Q: What are the two sequences?

A: The target is a gamma-glutamylcyclotransferase AIG2-like domain-containing protein from Chloroflexota, possibly just one domain of it: MADQLPVFIYGTLLRGEPYHDRLAAVAAEIQDAVMPGAVLHNLGPFPMLRPGTGRVVGELVWLHSEVDEMALAELDTIEGVRRALYHRERRPVLLTGCGPLLEAWVYVGSEAIAEQYPVIPNGDWRQR

The starting binder is a nanobody, numbered sequentially along its chain: QVQLQESGGGLVQAGGSLRLSCAASGTIVNFDMVGWYRQAPGKERELVAGIFSNGRLAYADSVKSRFTISRDNAKNTVYLQMNSLKPEDTAVYYCAALRLTEPPKFYWGQGTQVTVSS

Backbone model:
């Protein structure tokens, strides 16, 4: 598990959001985090993250080692319908409260689509 | 539900033109986006051009100024005029319609092959 990256989430999988239960069963640890150099667009039912000059508030999720490959594949499969909308990338993230800069997986949205929708000014889906 | 059917693909020499058509079985005005994606062998499907419900158009940087998307709502048809074609435009082109629901819903055509020879 030393080589597994955490996943940065920023939308409907966050704690308190409708789809969080899908993640909770496979998450070993969840920590508050902020992704610098990013902006968040509000598509209505869900957000899209893009590189940009702001910051995005979210959570880092470490998956249980015994299910991590299956869980990541399931996330990719759910996003498979959304592969026309998102790609999975490695990007740096800061743990909240002076934590280290970590690499994490993140789903980054299509630029052409995201640009058509308003930016969430504070970068925080839960406070939109 | 909508069904989408592409036509107009084929083999063309570099510098040539093709016009793709996408006939829809139902109205296309009620989608958040209608447009064209393409997928080259070994690559992921990418957005080529889209028409959004607010009338705005989007194009991939690689096709900007060469490709033009349009639609005819009376015919429930979306068009992609492709000019100044390059070998890197070779791909299967898919008509797509998107509803931004939770989860988002795409409707895809079967695809039409475009091959640009040098």
């Amino acid at each position: 598990m030393a080589d597994q990256l955490p996943v940065f989430i920023y939308g409907t999988l966050l704690r308190g959001e409708p789809y969080h239960d899908r993640l909770a069963a496979v998450a070993a640890e969840i920590q508050d985090a902020v992704m610098p150099g990013a902006v968040l667009h509000n598509l209505g039912p869900f957000p899209m993250l893009r590189p940009g000059t702001g910051r995005v508030v979210g959570e880092l999720v470490w998956l249980h080692s015994e299910v991590d490959e299956m869980a990541l594949a399931e996330l990719d499969t759910i996003e498979g319908v959304r592969r026309a909308l998102y790609h999975r990338e490695r990007r740096p993230v800061l743990l909240t409260g002076c934590g280290p800069l970590l690499e994490a997986w993140v789903y980054v949205g299509s630029e052409a689509i995201a640009e058509q929708y308003p930016v969430i000014p504070n970068g925080d889906w839960r406070q939109r | 539900q909508v069904q989408l059917q592409e036509s107009g693909g084929g083999l063309v020499q570099a510098g040539g033109s093709l016009r793709l058509s996408c006939a829809a079985s139902g109205t296309i005005v009620n989608f958040d986006m209608v447009g064209w994606y393409r997928q080259a062998p070994g690559k992921e499907r990418e957005l080529v051009a889209g028409i959004f419900s607010n009338g705005r158009l989007a194009y991939a940087d690689s096709v900007k100024s060469r490709f033009t998307i349009s639609r005819d709502n009376a015919k429930n048809t979306v068009y992609l005029q492709m000019n100044s074609l390059k070998p890197e435009d070779t791909a299967v082109y898919y008509c797509a319609a998107l509803r931004l629901t939770e989860p988002p819903k795409f409707y895809w055509g079967q695809g039409t092959q475009v091959t640009v020879s040098s």

Q: Where do they meet?

A: Every structure and outcome here is computed, and none rests on a binding measurement. The target offers a helical stretch, E111 to Q116, with Y117 just beyond, and loops bearing T12, P18, Y19, L43, P45, F46 and R82 to L85. The binder's CDR3 lies across the loops, M33 of CDR1 and F52 of CDR2 meet the helix, and framework residues Y37 and W108 rest against target A84. Each round replaces binder residues in the parent, the best design so far.

Q: What do D32V, L100I and P104I do in the first round?

A: D32 in CDR1 grazes target Y117. In CDR3, L100 contacts target L43, F46 and Y117, and P104 contacts F46, R82 and L85. The variant ranks far lower, with no reliable placement on the target. Losing proline's rigidity may unsettle the loop, but the three effects cannot be separated.

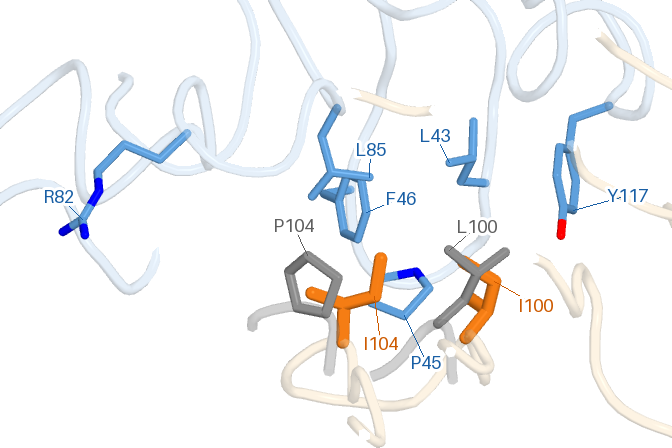
P104I and L100I near target L43, F46, R82, L85 and Y117, with old side chains gray, new ones orange and target residues blue. The close-ups each come from a single predicted structure, whose polar contacts are dashed; the text follows the consensus of the predictions, so the two can differ.

Q: And L100I paired with A58S?

A: L100 has those same contacts, while A58 in CDR2 brushes target A112 and Q116. This pair is expected to enhance affinity and becomes the parent. I100 keeps leucine's partners and adds P45, S58 settles against A112, and binder R56 now leans on Q116. The branched isoleucine may fit the hydrophobic patch better, though either replacement could be responsible.

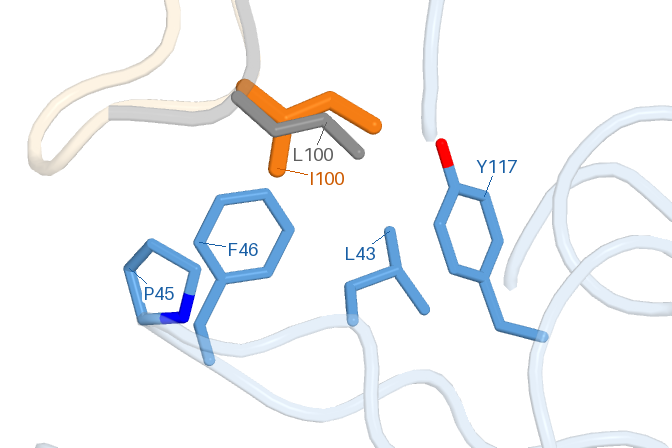
L100I beside target L43, P45, F46 and Y117.

Q: What about F52L and R56K in CDR2?

A: F52 lies against target I113 and Q116, and R56 contacts and hydrogen-bonds to Q116. A weaker binder is expected, so the parent stays. Both new residues still touch Q116, but the I113 contact at 52 and the hydrogen bond at 56 disappear. Leucine probably covers less of the helix than the aromatic ring does.

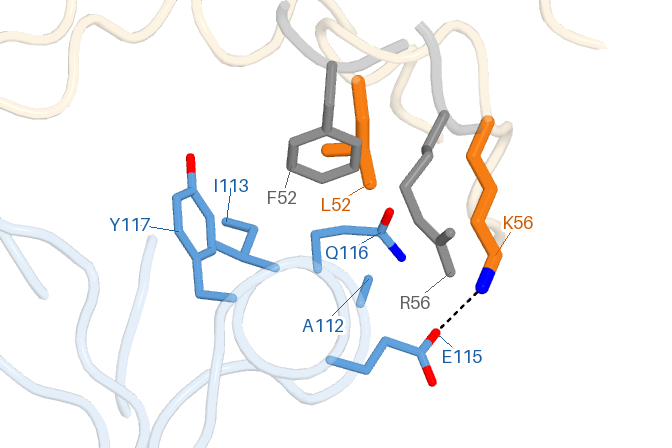
F52L and R56K with target A112, I113, E115, Q116 and Y117.

Q: How does L57A fare?

A: L57, also in CDR2, has no lasting contact with the target. The variant ranks higher and is the new parent. A57 only skims Q116, but other binder residues shift: L47 meets target I113, F52 reaches Y117, and S58 hydrogen-bonds to the A112 backbone. Binder E44 loses a salt bridge to R83, and R56 loosens from Q116. The smaller side chain may let CDR2 seat better on the helix.

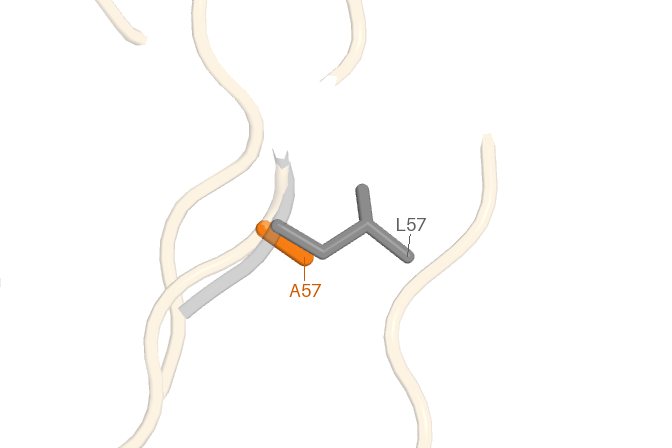
L57A, with no target residue near enough to be drawn.

Q: What happens with L98D and F106L in CDR3?

A: L98 lightly touches target L85 and I113, and F106 rests on L85. By the model, this variant is far less likely to bind, and it finds no dependable position. A charge beside two hydrophobic side chains could be costly, though this round does not isolate it.

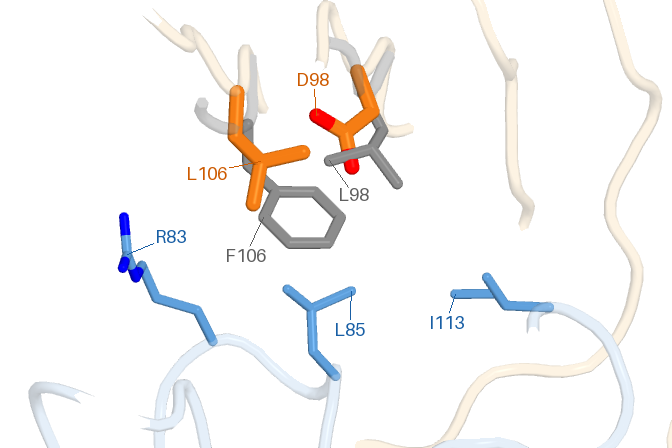
F106L and L98D, overlaid on the parent's pose, near target R83, L85 and I113.

Q: What does R56K do alone?

A: In this parent, R56 only brushes target Q116. The ranking hardly moves, and the parent is kept. Lysine makes the same faint contact, so the two positive side chains seem interchangeable here.

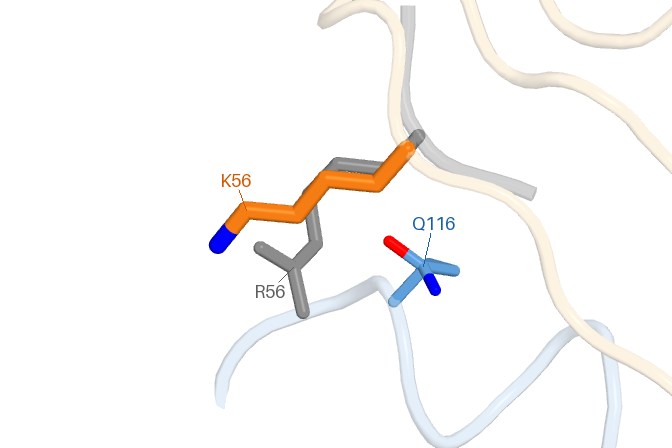
R56K beside target Q116.

Q: How about S53N, S58A and E102A?

A: S53 in CDR2 has no regular partner. S58 sits against target A112 and hydrogen-bonds to its backbone and to E115 and Q116, while E102 in CDR3 contacts and hydrogen-bonds to Y19. The set is expected to reduce affinity and is dropped. N53 stays free, A58 touches A112 without the hydrogen bonds, and A102 holds Y19 only through its backbone. Binder F52 also loses Y117. The missing serine hydroxyl is a plausible cause, as is the shortened side chain at 102.

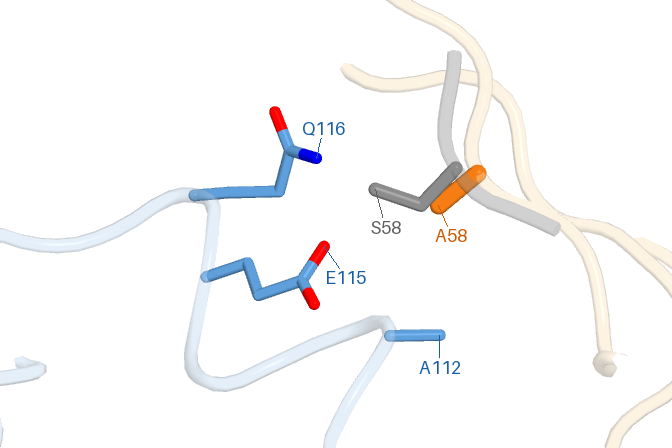
S58A with target A112, E115 and Q116.

Q: And T101I?

A: T101 in CDR3 grazes target P45 and F46. Predicted affinity is about the same, so the parent stands. Isoleucine touches them just as lightly, which suggests its extra hydrophobic surface goes unused.

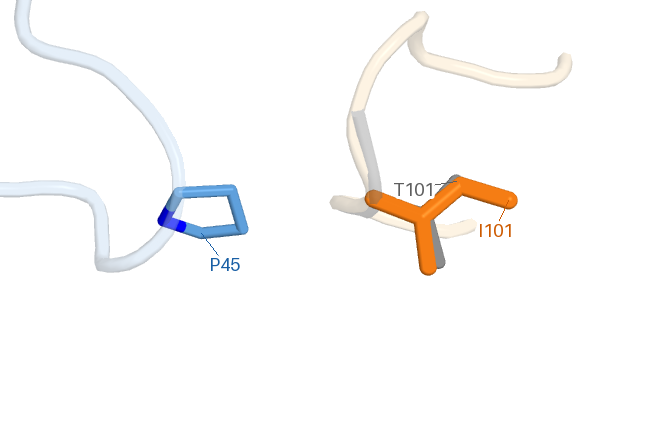
T101I near target P45.

Q: What comes of F52R, Y59W and I100V?

A: F52 covers target I113, Q116 and Y117, Y59 in CDR2 skims A112, and I100 contacts L43, P45, F46 and Y117. A much weaker binder is expected, and no trustworthy complex emerges. Adding charge at one hydrophobic contact while shrinking another may be too much, and tryptophan's share is unknown.

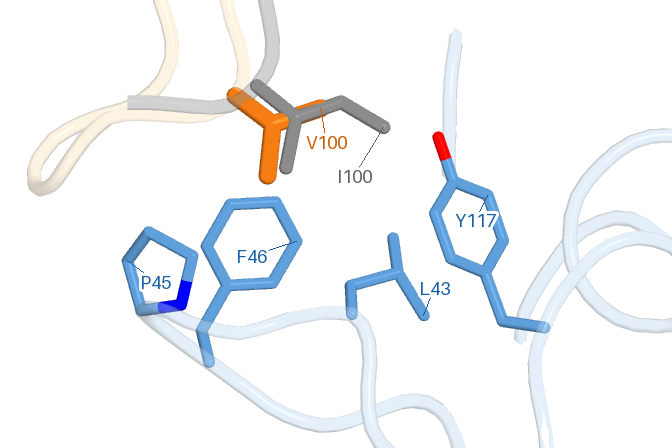
I100V with target L43, P45, F46 and Y117.

Q: What about R56Y, L98I and F106L?

A: R56 has faint contact with target Q116, as L98 does with L85 and I113, while F106 lies on L85. This combination ranks far below the parent, with its placement uncertain. The old contacts do not reveal which replacement is responsible.

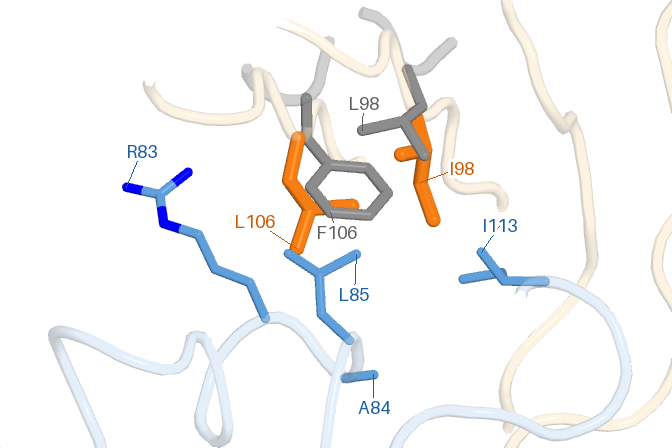
F106L and L98I near target R83, A84, L85 and I113.

Q: And aspartates at two of those positions, R56D and F106D?

A: Again R56 brushes target Q116 and F106 rests on L85. The model makes binding far less likely and cannot settle on an arrangement. Aspartate is probably a poor neighbour for L85, and the charge reversal at 56 may also count.

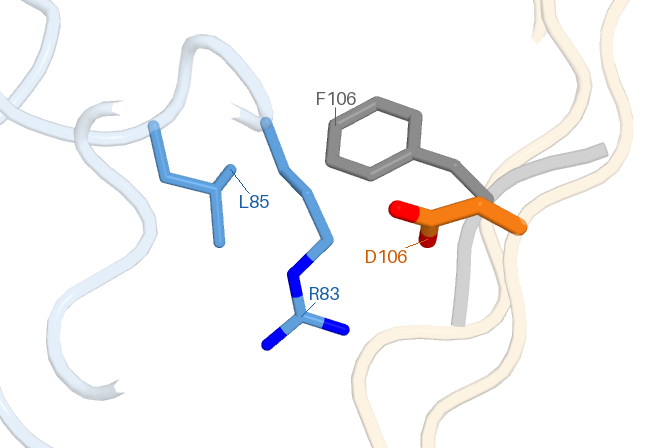
F106D, overlaid on the parent's pose, near target R83 and L85.

Q: What does K105I do?

A: K105 in CDR3 makes no steady contact with the target. The variant ranks level with the parent and is not adopted. I105 finds no partner either, which may explain the indifference, although binder E44 now touches target R83.

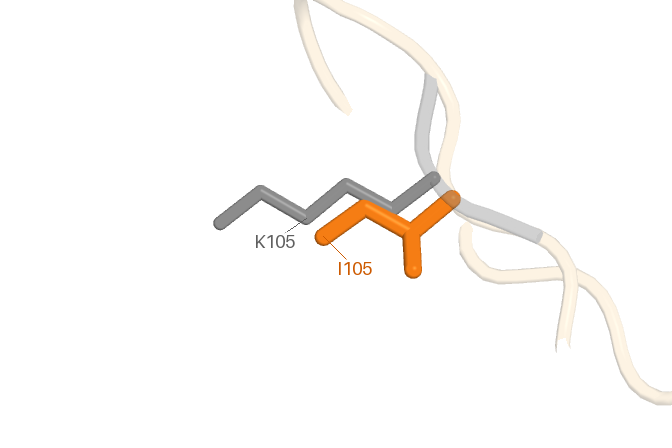
K105I, with no target residue within drawing range.

Q: How do S53R and E102L fare together?

A: S53 is free of the target, and E102 contacts and hydrogen-bonds to Y19. Little change in affinity is expected, and the parent remains. R53 is also free. L102 gives up the hydrogen bond but spreads across target T12, P18 and Y19, while binder M33 loses I113. Gains and losses may cancel.

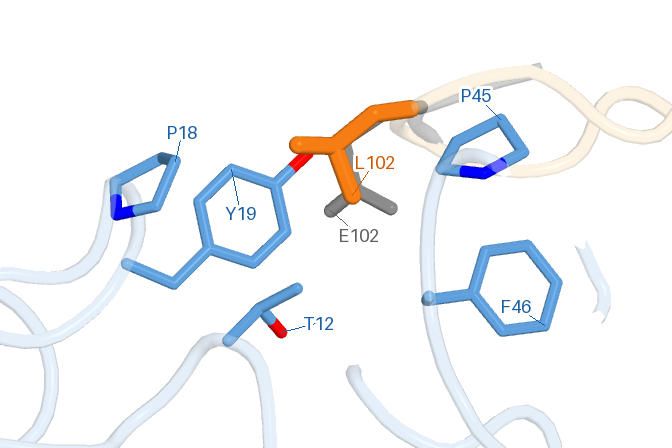
E102L among target T12, P18, Y19, P45 and F46.

Q: What if R56K, E102L and K105I are combined?

A: R56 grazes target Q116, E102 holds Y19, and K105 has no partner. This variant is expected to be a stronger binder, and all three replacements carry forward. L102 again spans T12, P18 and Y19, K56 and I105 remain marginal, and binder W108 gains contact with target R83. Leucine plausibly suits the proline and tyrosine rings, but each replacement has appeared before without a gain, so the credit belongs to the combination.

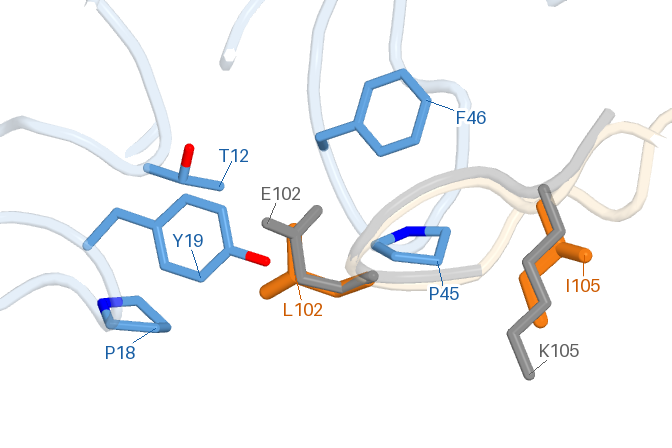
E102L and K105I, with target T12, P18, Y19, P45 and F46.

Q: What about F52L, L102Q and F106W?

A: F52 lies on target I113, Q116 and Y117, L102 on T12, P18 and Y19, and F106 now on R83 and L85. The set is expected to reduce affinity sharply, and the model cannot place the binder with confidence. Three hydrophobic contacts change in size or polarity at once, so the cause is unresolved.

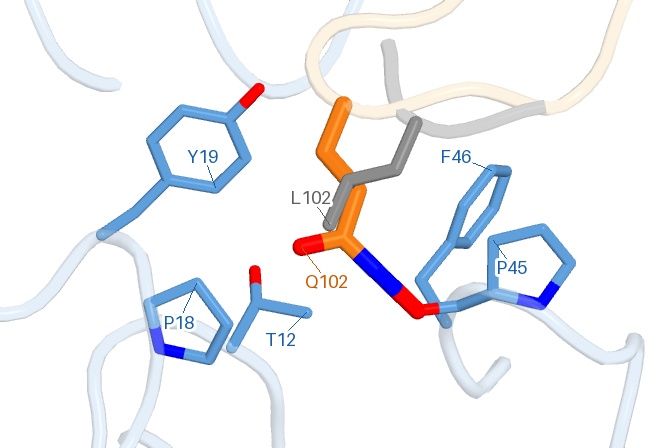
L102Q among target T12, P18, Y19, P45 and F46.

Q: And F106L by itself?

A: F106 sits against target R83 and L85. The variant ranks about the same, leaving the parent in place. L106 merely skims A84 and binder W108 loses R83, but binder L98 now rests on L85, perhaps compensating. The ring seems dispensable in this parent, which casts suspicion on the other replacements in earlier sets containing F106L.

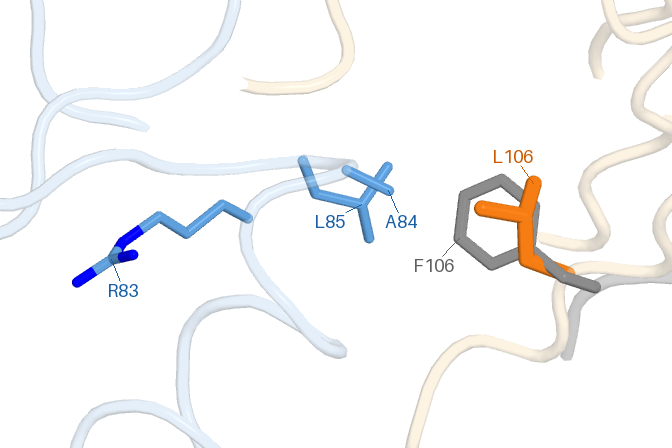
F106L near target R83, A84 and L85.

Q: What do S58Y and I100V do?

A: S58 hydrogen-bonds to the target's A112 backbone, E115 and Q116, and I100 contacts L43, P45, F46 and Y117. The pair ranks far lower. Y58 touches A112 without those bonds, and V100 no longer reaches Y117. Binder L47 loses A112 and I113 and F52 loses Y117, although L98 gains L85. Tyrosine may push the binder off the helix while valine underfills its patch.

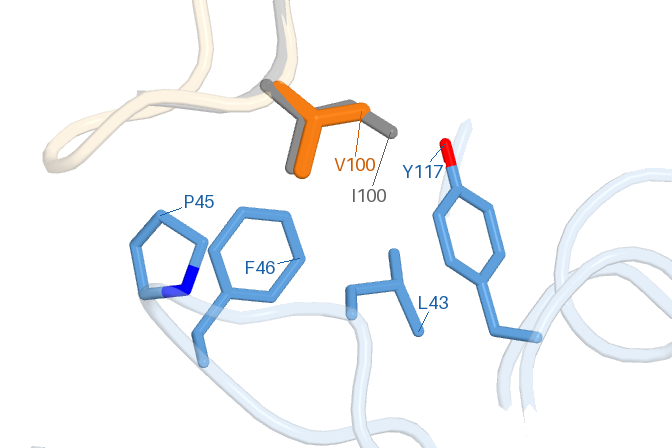
I100V beside target L43, P45, F46 and Y117.

Q: How about L102I, P103H and F106L?

A: L102 covers target T12, P18 and Y19, P103 grazes Y19, and F106 contacts R83 and L85. Binding is far less likely by the model, which yields no credible placement. Since this parent tolerates F106L, altered branching at 102 or the lost proline at 103 is the likelier cause.

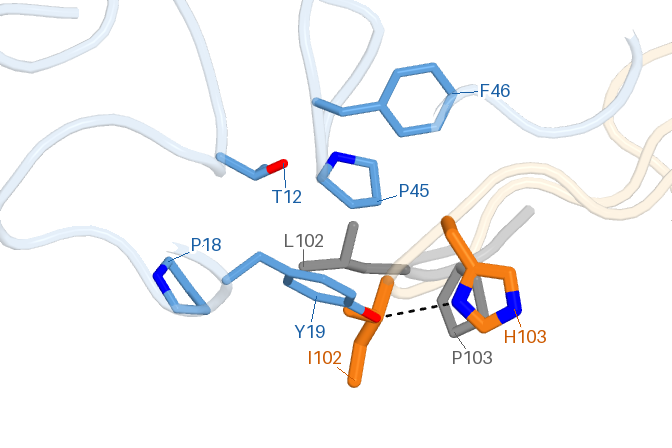
L102I and P103H with target T12, P18, Y19, P45 and F46.

Q: Which design comes out best overall?

A: The one carrying R56K, L57A, A58S, L100I, E102L and K105I ranks far higher than the start, and its interface is predicted with confidence: QVQLQESGGGLVQAGGSLRLSCAASGTIVNFDMVGWYRQAPGKERELVAGIFSNGKASYADSVKSRFTISRDNAKNTVYLQMNSLKPEDTAVYYCAALRITLPPIFYWGQGTQVTVSS

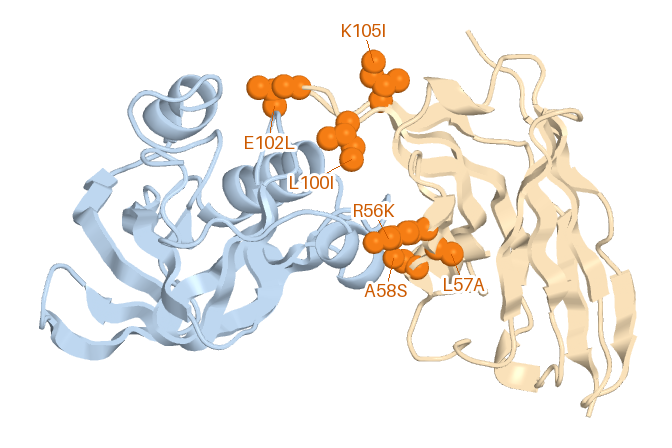
The whole final complex, target pale blue and binder pale orange, with side chains that differ from the start as orange spheres.

Q: What does this target want from a binder?

A: The predictions favor hydrophobic CDR3 side chains on the target's loops: I100 against L43, P45, F46 and Y117, L102 against T12, P18 and Y19, and P104 against F46 and L85. Binder position 106, near target R83 and L85, accepts phenylalanine or leucine.

At the helix, they favor aromatic F52 across target I113, Q116 and Y117, a small hydrogen-bonding serine at 58 facing A112, E115 and Q116, and alanine over leucine at 57. Binder M33, L47, Y37 and W108 add supporting contacts, while binder D61 remains close to the like-charged target E111. The replacements tried singly at 56, 101 and 105 matter little.

The predictions argue against charge at 52, 98 or 106, shrinking 52 or 100, bulk or a missing hydroxyl at 58, and replacing the prolines at 103 and 104. Each of these warnings comes from combined replacements, so they apply more firmly to the sets than to any one residue.